Interviewer: The starting design is a 65-residue minibinder against a bacteriocin immunity protein from Lactobacillales.

The target sequence is: MNDEIDLLNQITDLILDESINQTEREALIVAKLSLENNQYLPKIIADLKTDLTPLAMKNSLSKPLSPFYLQIISQEFADKYQGLGYGFGMNFGNH

The starting binder is: SSELELIREFKEYAANIVEENGITSLEEAIRYIKRRIREEVEDEEQAKIDQAIFSDLLRDLFRAR

Folding the sequences together gives this model.
Amino acid sequence: MNDEIDLLNQITDLILDESINQTEREALIVAKLSLENNQYLPKIIADLKTDLTPLAMKNSLSKPLSPFYLQIISQEFADKYQGLGYGFGMNFGNH
Amino acid sequence: SSELELIREFKEYAANIVEENGITSLEEAIRYIKRRIREEVEDEEQAKIDQAIFSDLLRDLFRAR
């Protein structure tokens, strides 16, 4: 199972895509650094979801990001990477 | 920030739908909200994204129970 390697490759390709916006690029760079530093993968995914979901809700998600976003929010990812205490929305900073 | 409040508002909306319609299973909730989104959102790609967002919010809601 190479999900972390696949994730890192996808993120790296997206960071290099000129068509994504700066908010997306910054969130992806943070995720890439966290992966490279062997941080807890469920937290990395939860943080990505928190960073990207507002864009998705406002119809502002870039086209190259859509397949990646749909992947990380999917039931399959939830089943694999639903770490204890790291569900959607549990990591935004005001709570 | 207004972004985090938007996520909170979507979560409350999902919770209210479950409560108001007497929905007791995740599968029923997902079917209901996907149907409502298909009916209300004209853009096919945005409807797909919205459906995925609310499906994930509902999974979170039912897990917390």

How does it sit on the target?

Designer: Every structure and binding effect here is a computed prediction, plausible but unmeasured. The binder uses its first and third helices. On helix 1, E3, L6, I7 and F10 cover target P54, M57 and K58, while L4 meets target F92.

On helix 3, I53 nestles among target T53, A56, M57, Y69 and I73, and D56 forms a salt bridge with target K49. Binder Q46, R59 and D60 hydrogen-bond to the target backbone at A56, I73 and F88, respectively.

Interviewer: What happens with L4Y and D56R in the binder?

Designer: This variant is expected to be a much weaker binder, with no reliable placement on the target. Originally, L4 lies against target F92 and D56 pairs with target K49. Arginine would put a positive charge beside that lysine, a plausible cause, though the larger tyrosine may contribute. The starting sequence remains the working design.

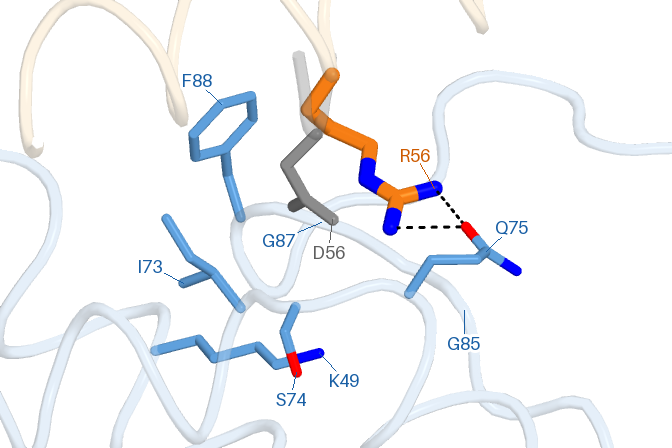
Binder D56R is shown near target K49, I73 and F88, with the old side chain gray, the new one orange and target residues blue. Throughout, dashed lines are the polar contacts of just the one model drawn; the text counts only contacts that most of the models share.

Interviewer: What about K11Q with R63T?

Designer: Predicted binding is about the same, so neither is kept. Binder K11 only grazes target F88 and G89, and R63 rests on target Q82. Neither replacement holds a lasting contact, and binder I53 loses target I73. These contacts appear to be dispensable here.

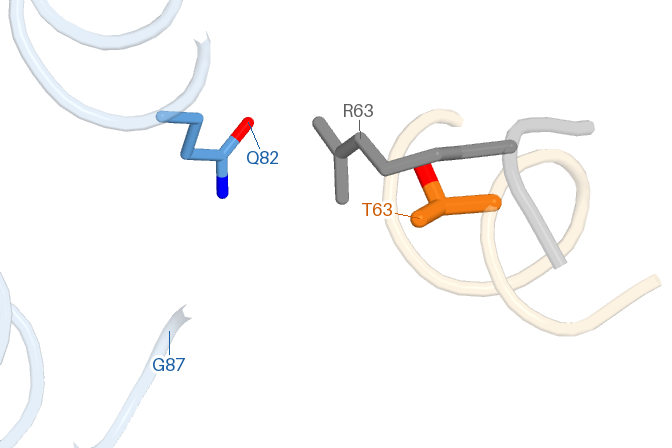
Binder R63T is shown with target Q82 and G87.

Interviewer: How do R59F and D60I fare on helix 3?

Designer: They are predicted to impair binding severely and are dropped. R59 and D60 hydrogen-bond to the backbone of target I73 and F88, which hydrophobic side chains cannot do. That may explain the loss, but the variant's position is too uncertain to describe new contacts.

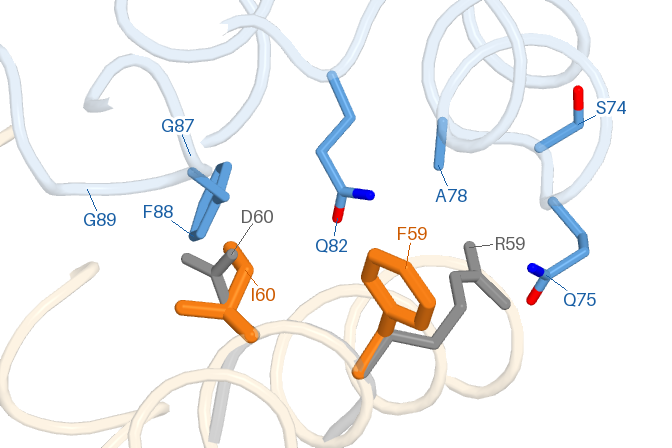
Binder R59F and D60I are overlaid on the earlier design's pose, near target Q75, G87 and F88.

Interviewer: And I53V with L57P, on the same helix?

Designer: I expect a far weaker binder, with no dependable binding arrangement, so both are discarded. Valine shortens a side chain that fills the patch around target M57, Y69 and I73. Proline replaces a leucine resting on target F88 and tends to disrupt helices, since it lacks a backbone amide hydrogen. Either could be responsible.

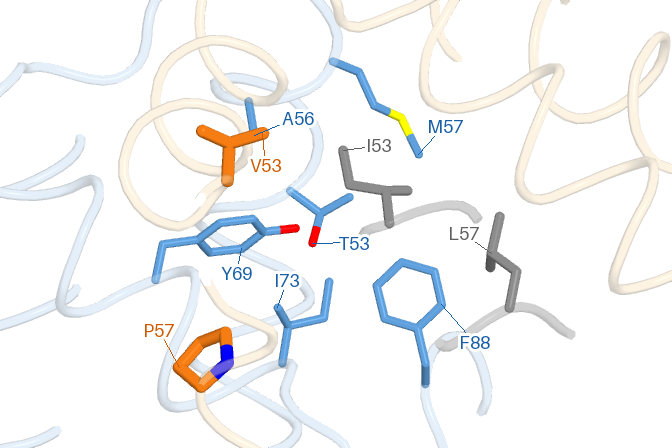
Binder I53V and L57P are overlaid on the earlier design's pose, near target M57, Y69, I73 and F88.

Interviewer: What do R8K and F10E do on helix 1?

Designer: They leave predicted binding essentially unchanged and are not retained. Position 8 has no persistent contact either way. Glutamate at 10 still leans on target M57, presumably through its methylene groups. Meanwhile, binder L6 gains target P54, and binder I7 trades target M57 for T50.

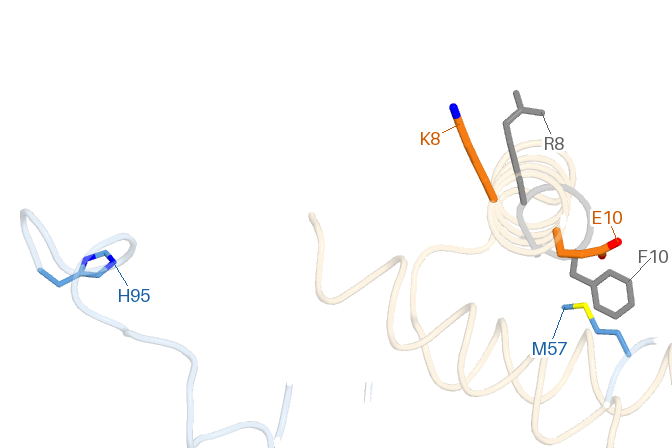
Binder F10E and R8K are shown with target M57 and H95.

Interviewer: Suppose R59L, D60Y and R63Q come together.

Designer: That variant is expected to be a much weaker binder and is set aside. It has no trustworthy docking position. The original residues reach target I73, Q75, G87, F88 and Q82. Since threonine was tolerated at binder position 63, suspicion falls on replacing the charged pair at 59 and 60, without separating the two.

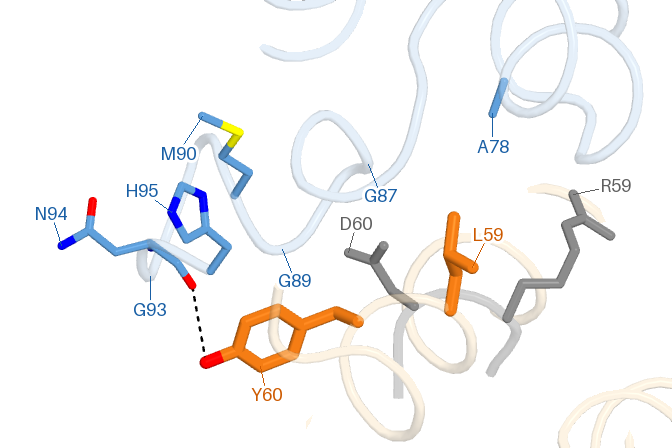
Binder D60Y and R59L are shown with target A78, G87, G89 and M90.

Interviewer: What about E3D and F10W?

Designer: Together they are predicted to improve binding greatly, and this becomes the working design. Binder D3 keeps the contact with target P54 and adds a salt bridge to target K58, so the shorter acid may position its charge better. W10 rests on target M57 as phenylalanine did, offering a broader ring to the methionine. Neither substitution can be credited separately.

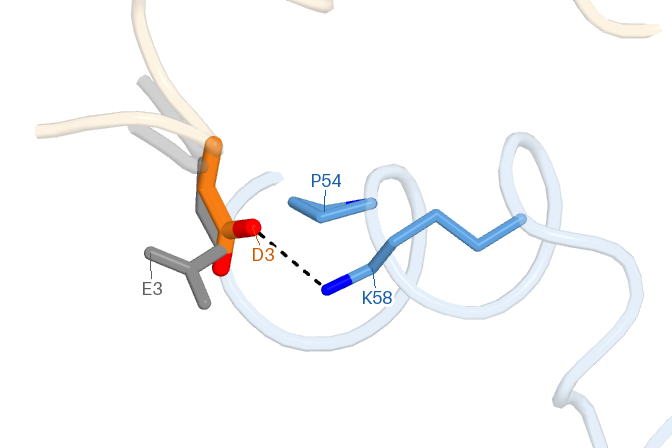
Binder E3D is shown with target P54 and K58.

Interviewer: From there, how do L6M, Q46I and R63M compare?

Designer: They are predicted to impair binding and are left out. Binder M6 adds target P54 to leucine's contacts with M57 and K58. However, I46 retains target N59 while losing the hydrogen bond to the target A56 backbone, and M63 gives up a faint touch on target Q82. The missing hydrogen bond may outweigh the added packing.

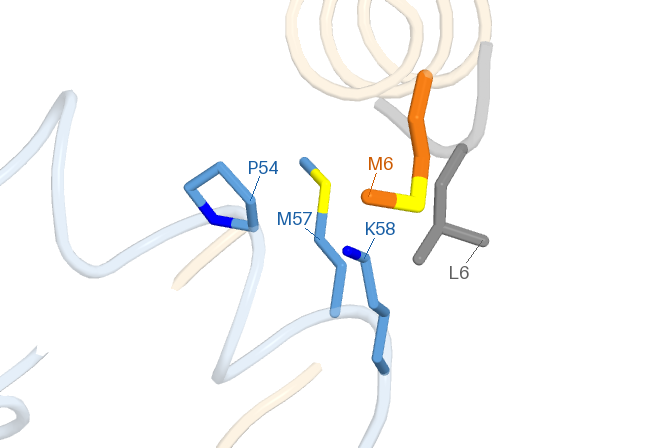
Binder L6M is shown with target P54, M57 and K58.

Interviewer: And the combination of L4M, I37V and L61I?

Designer: This is expected to be a stronger binder, and all three enter the working design. By this stage binder L4 has no stable contact, and methionine there just brushes target T50. Positions 37, on helix 2, and 61, on helix 3, make no regular target contact before or after. The contacts do not really explain the gain.

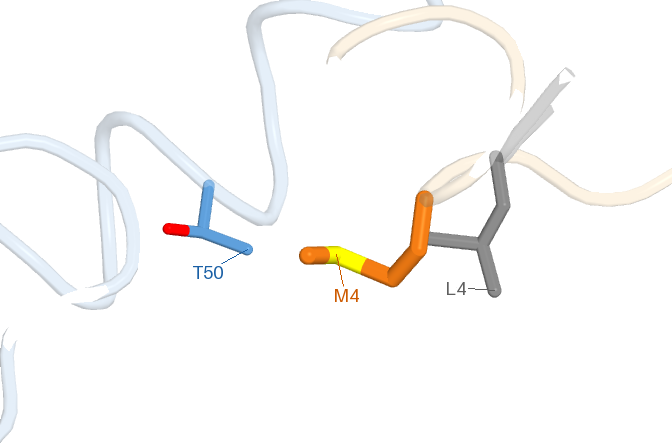
Binder L4M is shown with target T50.

Interviewer: What follows from I7Y, E39R and D50Y?

Designer: Binding is predicted to stay about level, so the working design stands. Binder I7 lies against target P54 and M57, whereas tyrosine only skims M57. Binder position 50 goes from grazing target A56 to hydrogen-bonding with the target M57 backbone, but binder Q46 loses its backbone bond. Position 39 stays out of contact. The gains and losses may cancel.

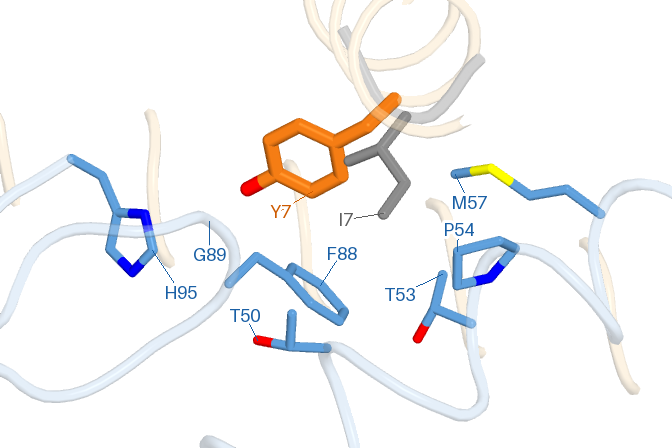
Binder I7Y is shown with target T50, P54, M57 and F88.

Interviewer: How about I23L with E44P?

Designer: No appreciable change in binding is predicted, and neither is adopted. Binder position 23 is in a loop and 44 is in helix 3, and neither engages the target in either form. Proline may be tolerated at 44 because it lies early in the helix, where its missing amide hydrogen matters less.

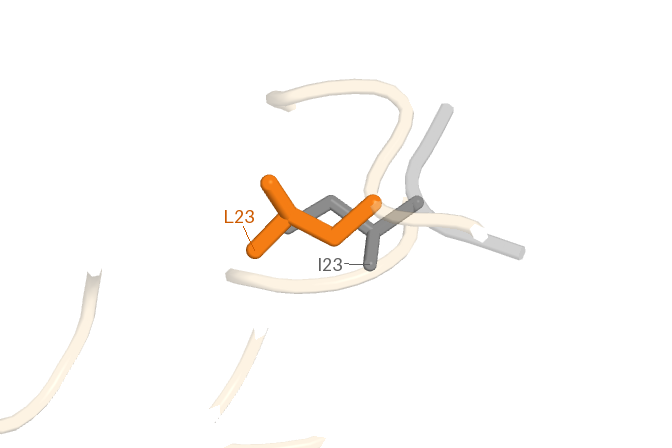
Binder I23L is shown with no target residue near enough to draw.

Interviewer: What do M4L, L6I and W10Y give?

Designer: The result is expected to be a weaker binder, so M4, L6 and W10 stay. Leucine at 4 loses the light touch on target T50. I6 still meets target M57 and K58, and Y10 still meets M57. Elsewhere, binder I49 gains target A56, while binder R59 loses a hydrogen bond to target Q75. Altered shapes on helix 1 may shift the whole fit, but the cause is unresolved.

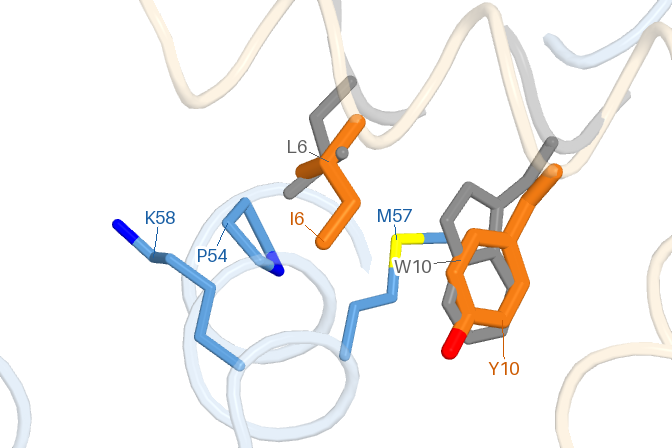
Binder L6I and W10Y are shown with target P54, M57 and K58.

Interviewer: And K11Y paired with R59K?

Designer: The pair is predicted to impair binding and is not carried forward. Y11 reaches target F92, where lysine had no settled partner. Binder M4 and I7 also gain target M90, and binder R8 gains F92. However, K59 keeps only the hydrogen bond to target Q75, losing arginine's packing there and its bond to the target I73 backbone. Arginine's broad guanidinium group may bridge partners that lysine cannot.

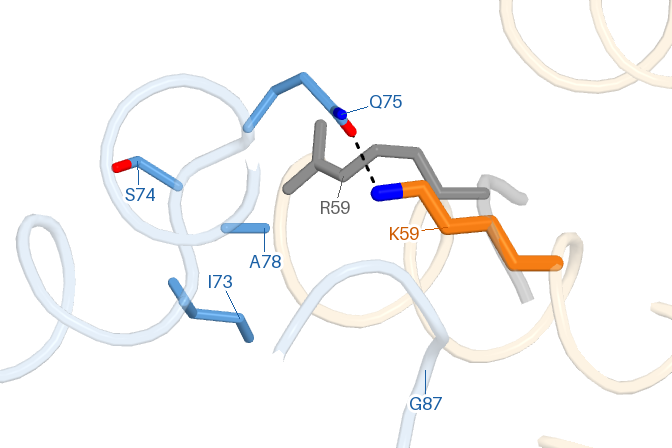
Binder R59K is shown with target I73, S74 and Q75.

Interviewer: What is the effect of I7Y, R38A and D60T?

Designer: Expected binding hardly moves, and the working design is unchanged. Y7 again exchanges packing on target P54 and M57 for a glancing contact with M57. Position 38 has no target partner either way. Binder D60 now only grazes target F88, which may be why threonine can give up that contact at little apparent cost.

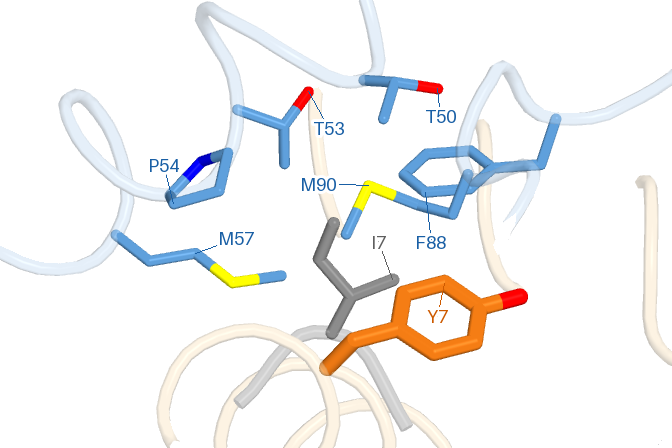
Binder I7Y is shown with target P54, M57, F88 and M90.

Interviewer: What if D50Y and D60T are combined?

Designer: The variant is expected to bind about as well, and is not taken up. Y50 replaces a faint contact with target A56 by lying against target M57 and bonding to its backbone. T60 brushes target F88, as aspartate does. An extra hydrogen bond need not bring a net gain, perhaps because its partners must first shed water.

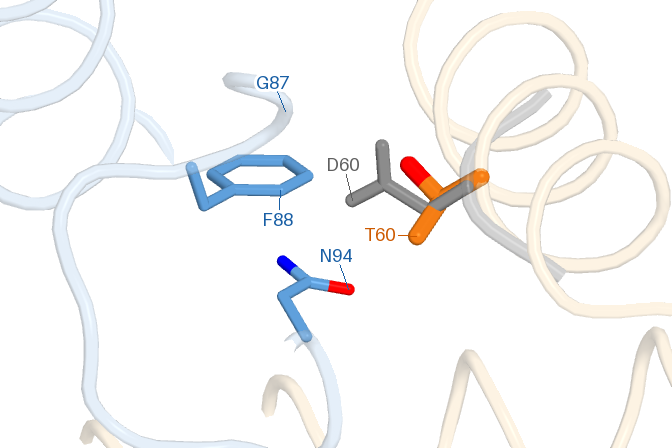
Binder D60T is shown with target G87, F88 and N94.

Interviewer: And I7Y with D50Y alone?

Designer: Predicted binding is similar, so neither is kept. Here Y7 leaves target P54 and M57 for target F88, M90 and F92. Y50 makes only light contact with target A56, M57 and N59, and binder Q46 loses its bond to A56. The contacts seem to be redistributed without benefit.

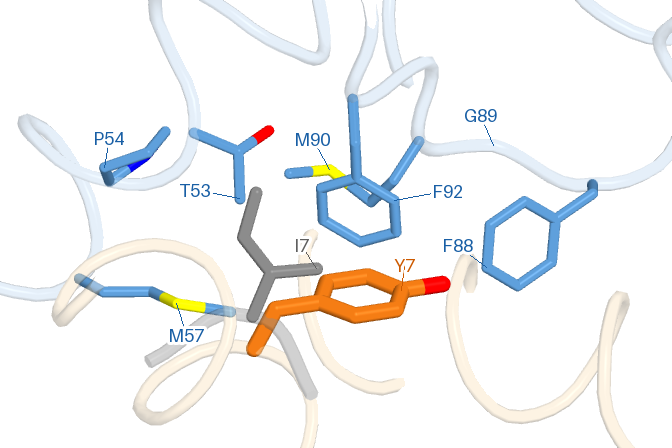
Binder I7Y is shown with target P54, M57, F88, M90 and F92.

Interviewer: How do K48Y, I53F and R59N turn out?

Designer: They are predicted to impair binding sharply, leaving no credible bound arrangement, and are rejected. In the working design, K48 rests on target L70, I53 fills the patch beside target Y69, and R59 bonds to target I73 and Q75. Aromatic rings may crowd the first two sites, and asparagine may be too short for the third. Their separate effects are unknown.

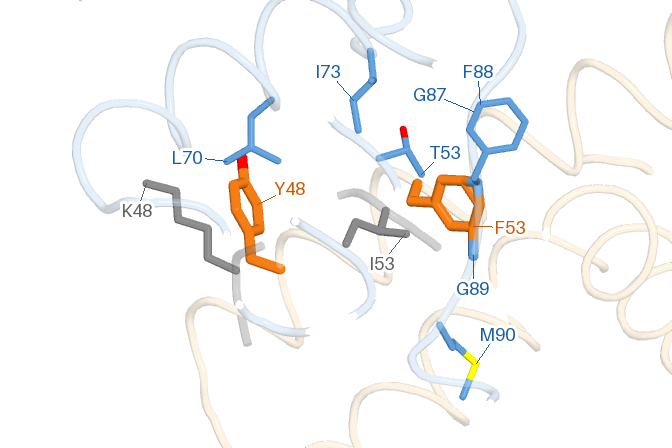
Binder I53F and K48Y are shown with target T53, L70, I73 and F88.

Interviewer: Which design comes out best overall?

Designer: The one carrying E3D, L4M, F10W, I37V and L61I. It is expected to be a much stronger binder than the start, and its interface is modelled with confidence.

Its sequence is: SSDMELIREWKEYAANIVEENGITSLEEAIRYIKRRVREEVEDEEQAKIDQAIFSDLLRDIFRAR

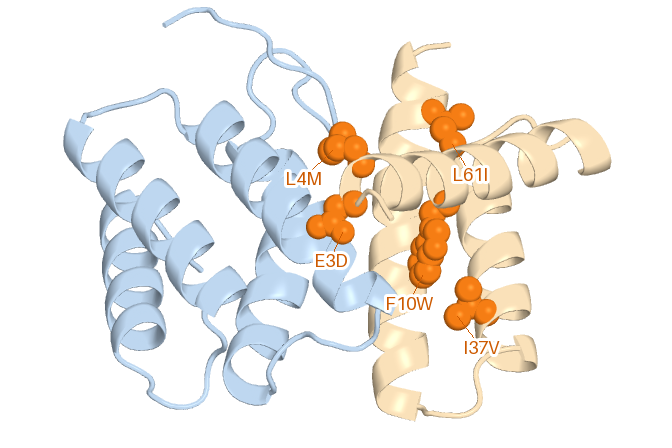
The whole final complex is shown with the target pale blue, the binder pale orange and side chains that differ from the start as orange spheres.

Interviewer: So what does this target want from a binder?

Designer: On helix 1, the predictions favor aspartate at 3 beside target K58, with L6, I7 and W10 covering the surface around target P54 and M57. The benefit of D3 and W10 is seen only jointly, and position 10 also tolerates glutamate in the starting design.

On helix 3, they favor isoleucine at 53 in the central hydrophobic patch, with K48 against target L70. Around it belong specific polar partners: glutamine at 46 for the target A56 backbone, an acid at 56 for target K49, and arginine at 59 for target I73 and Q75.

They argue against reversing the charge at binder position 56, resizing 53, replacing R59 or putting proline at 57, although each warning comes from combined substitutions. Tyrosines at 7 and 50 bring no predicted advantage. Overall, the predictions favor preserving the central packing and its surrounding polar bonds over simply adding contacts.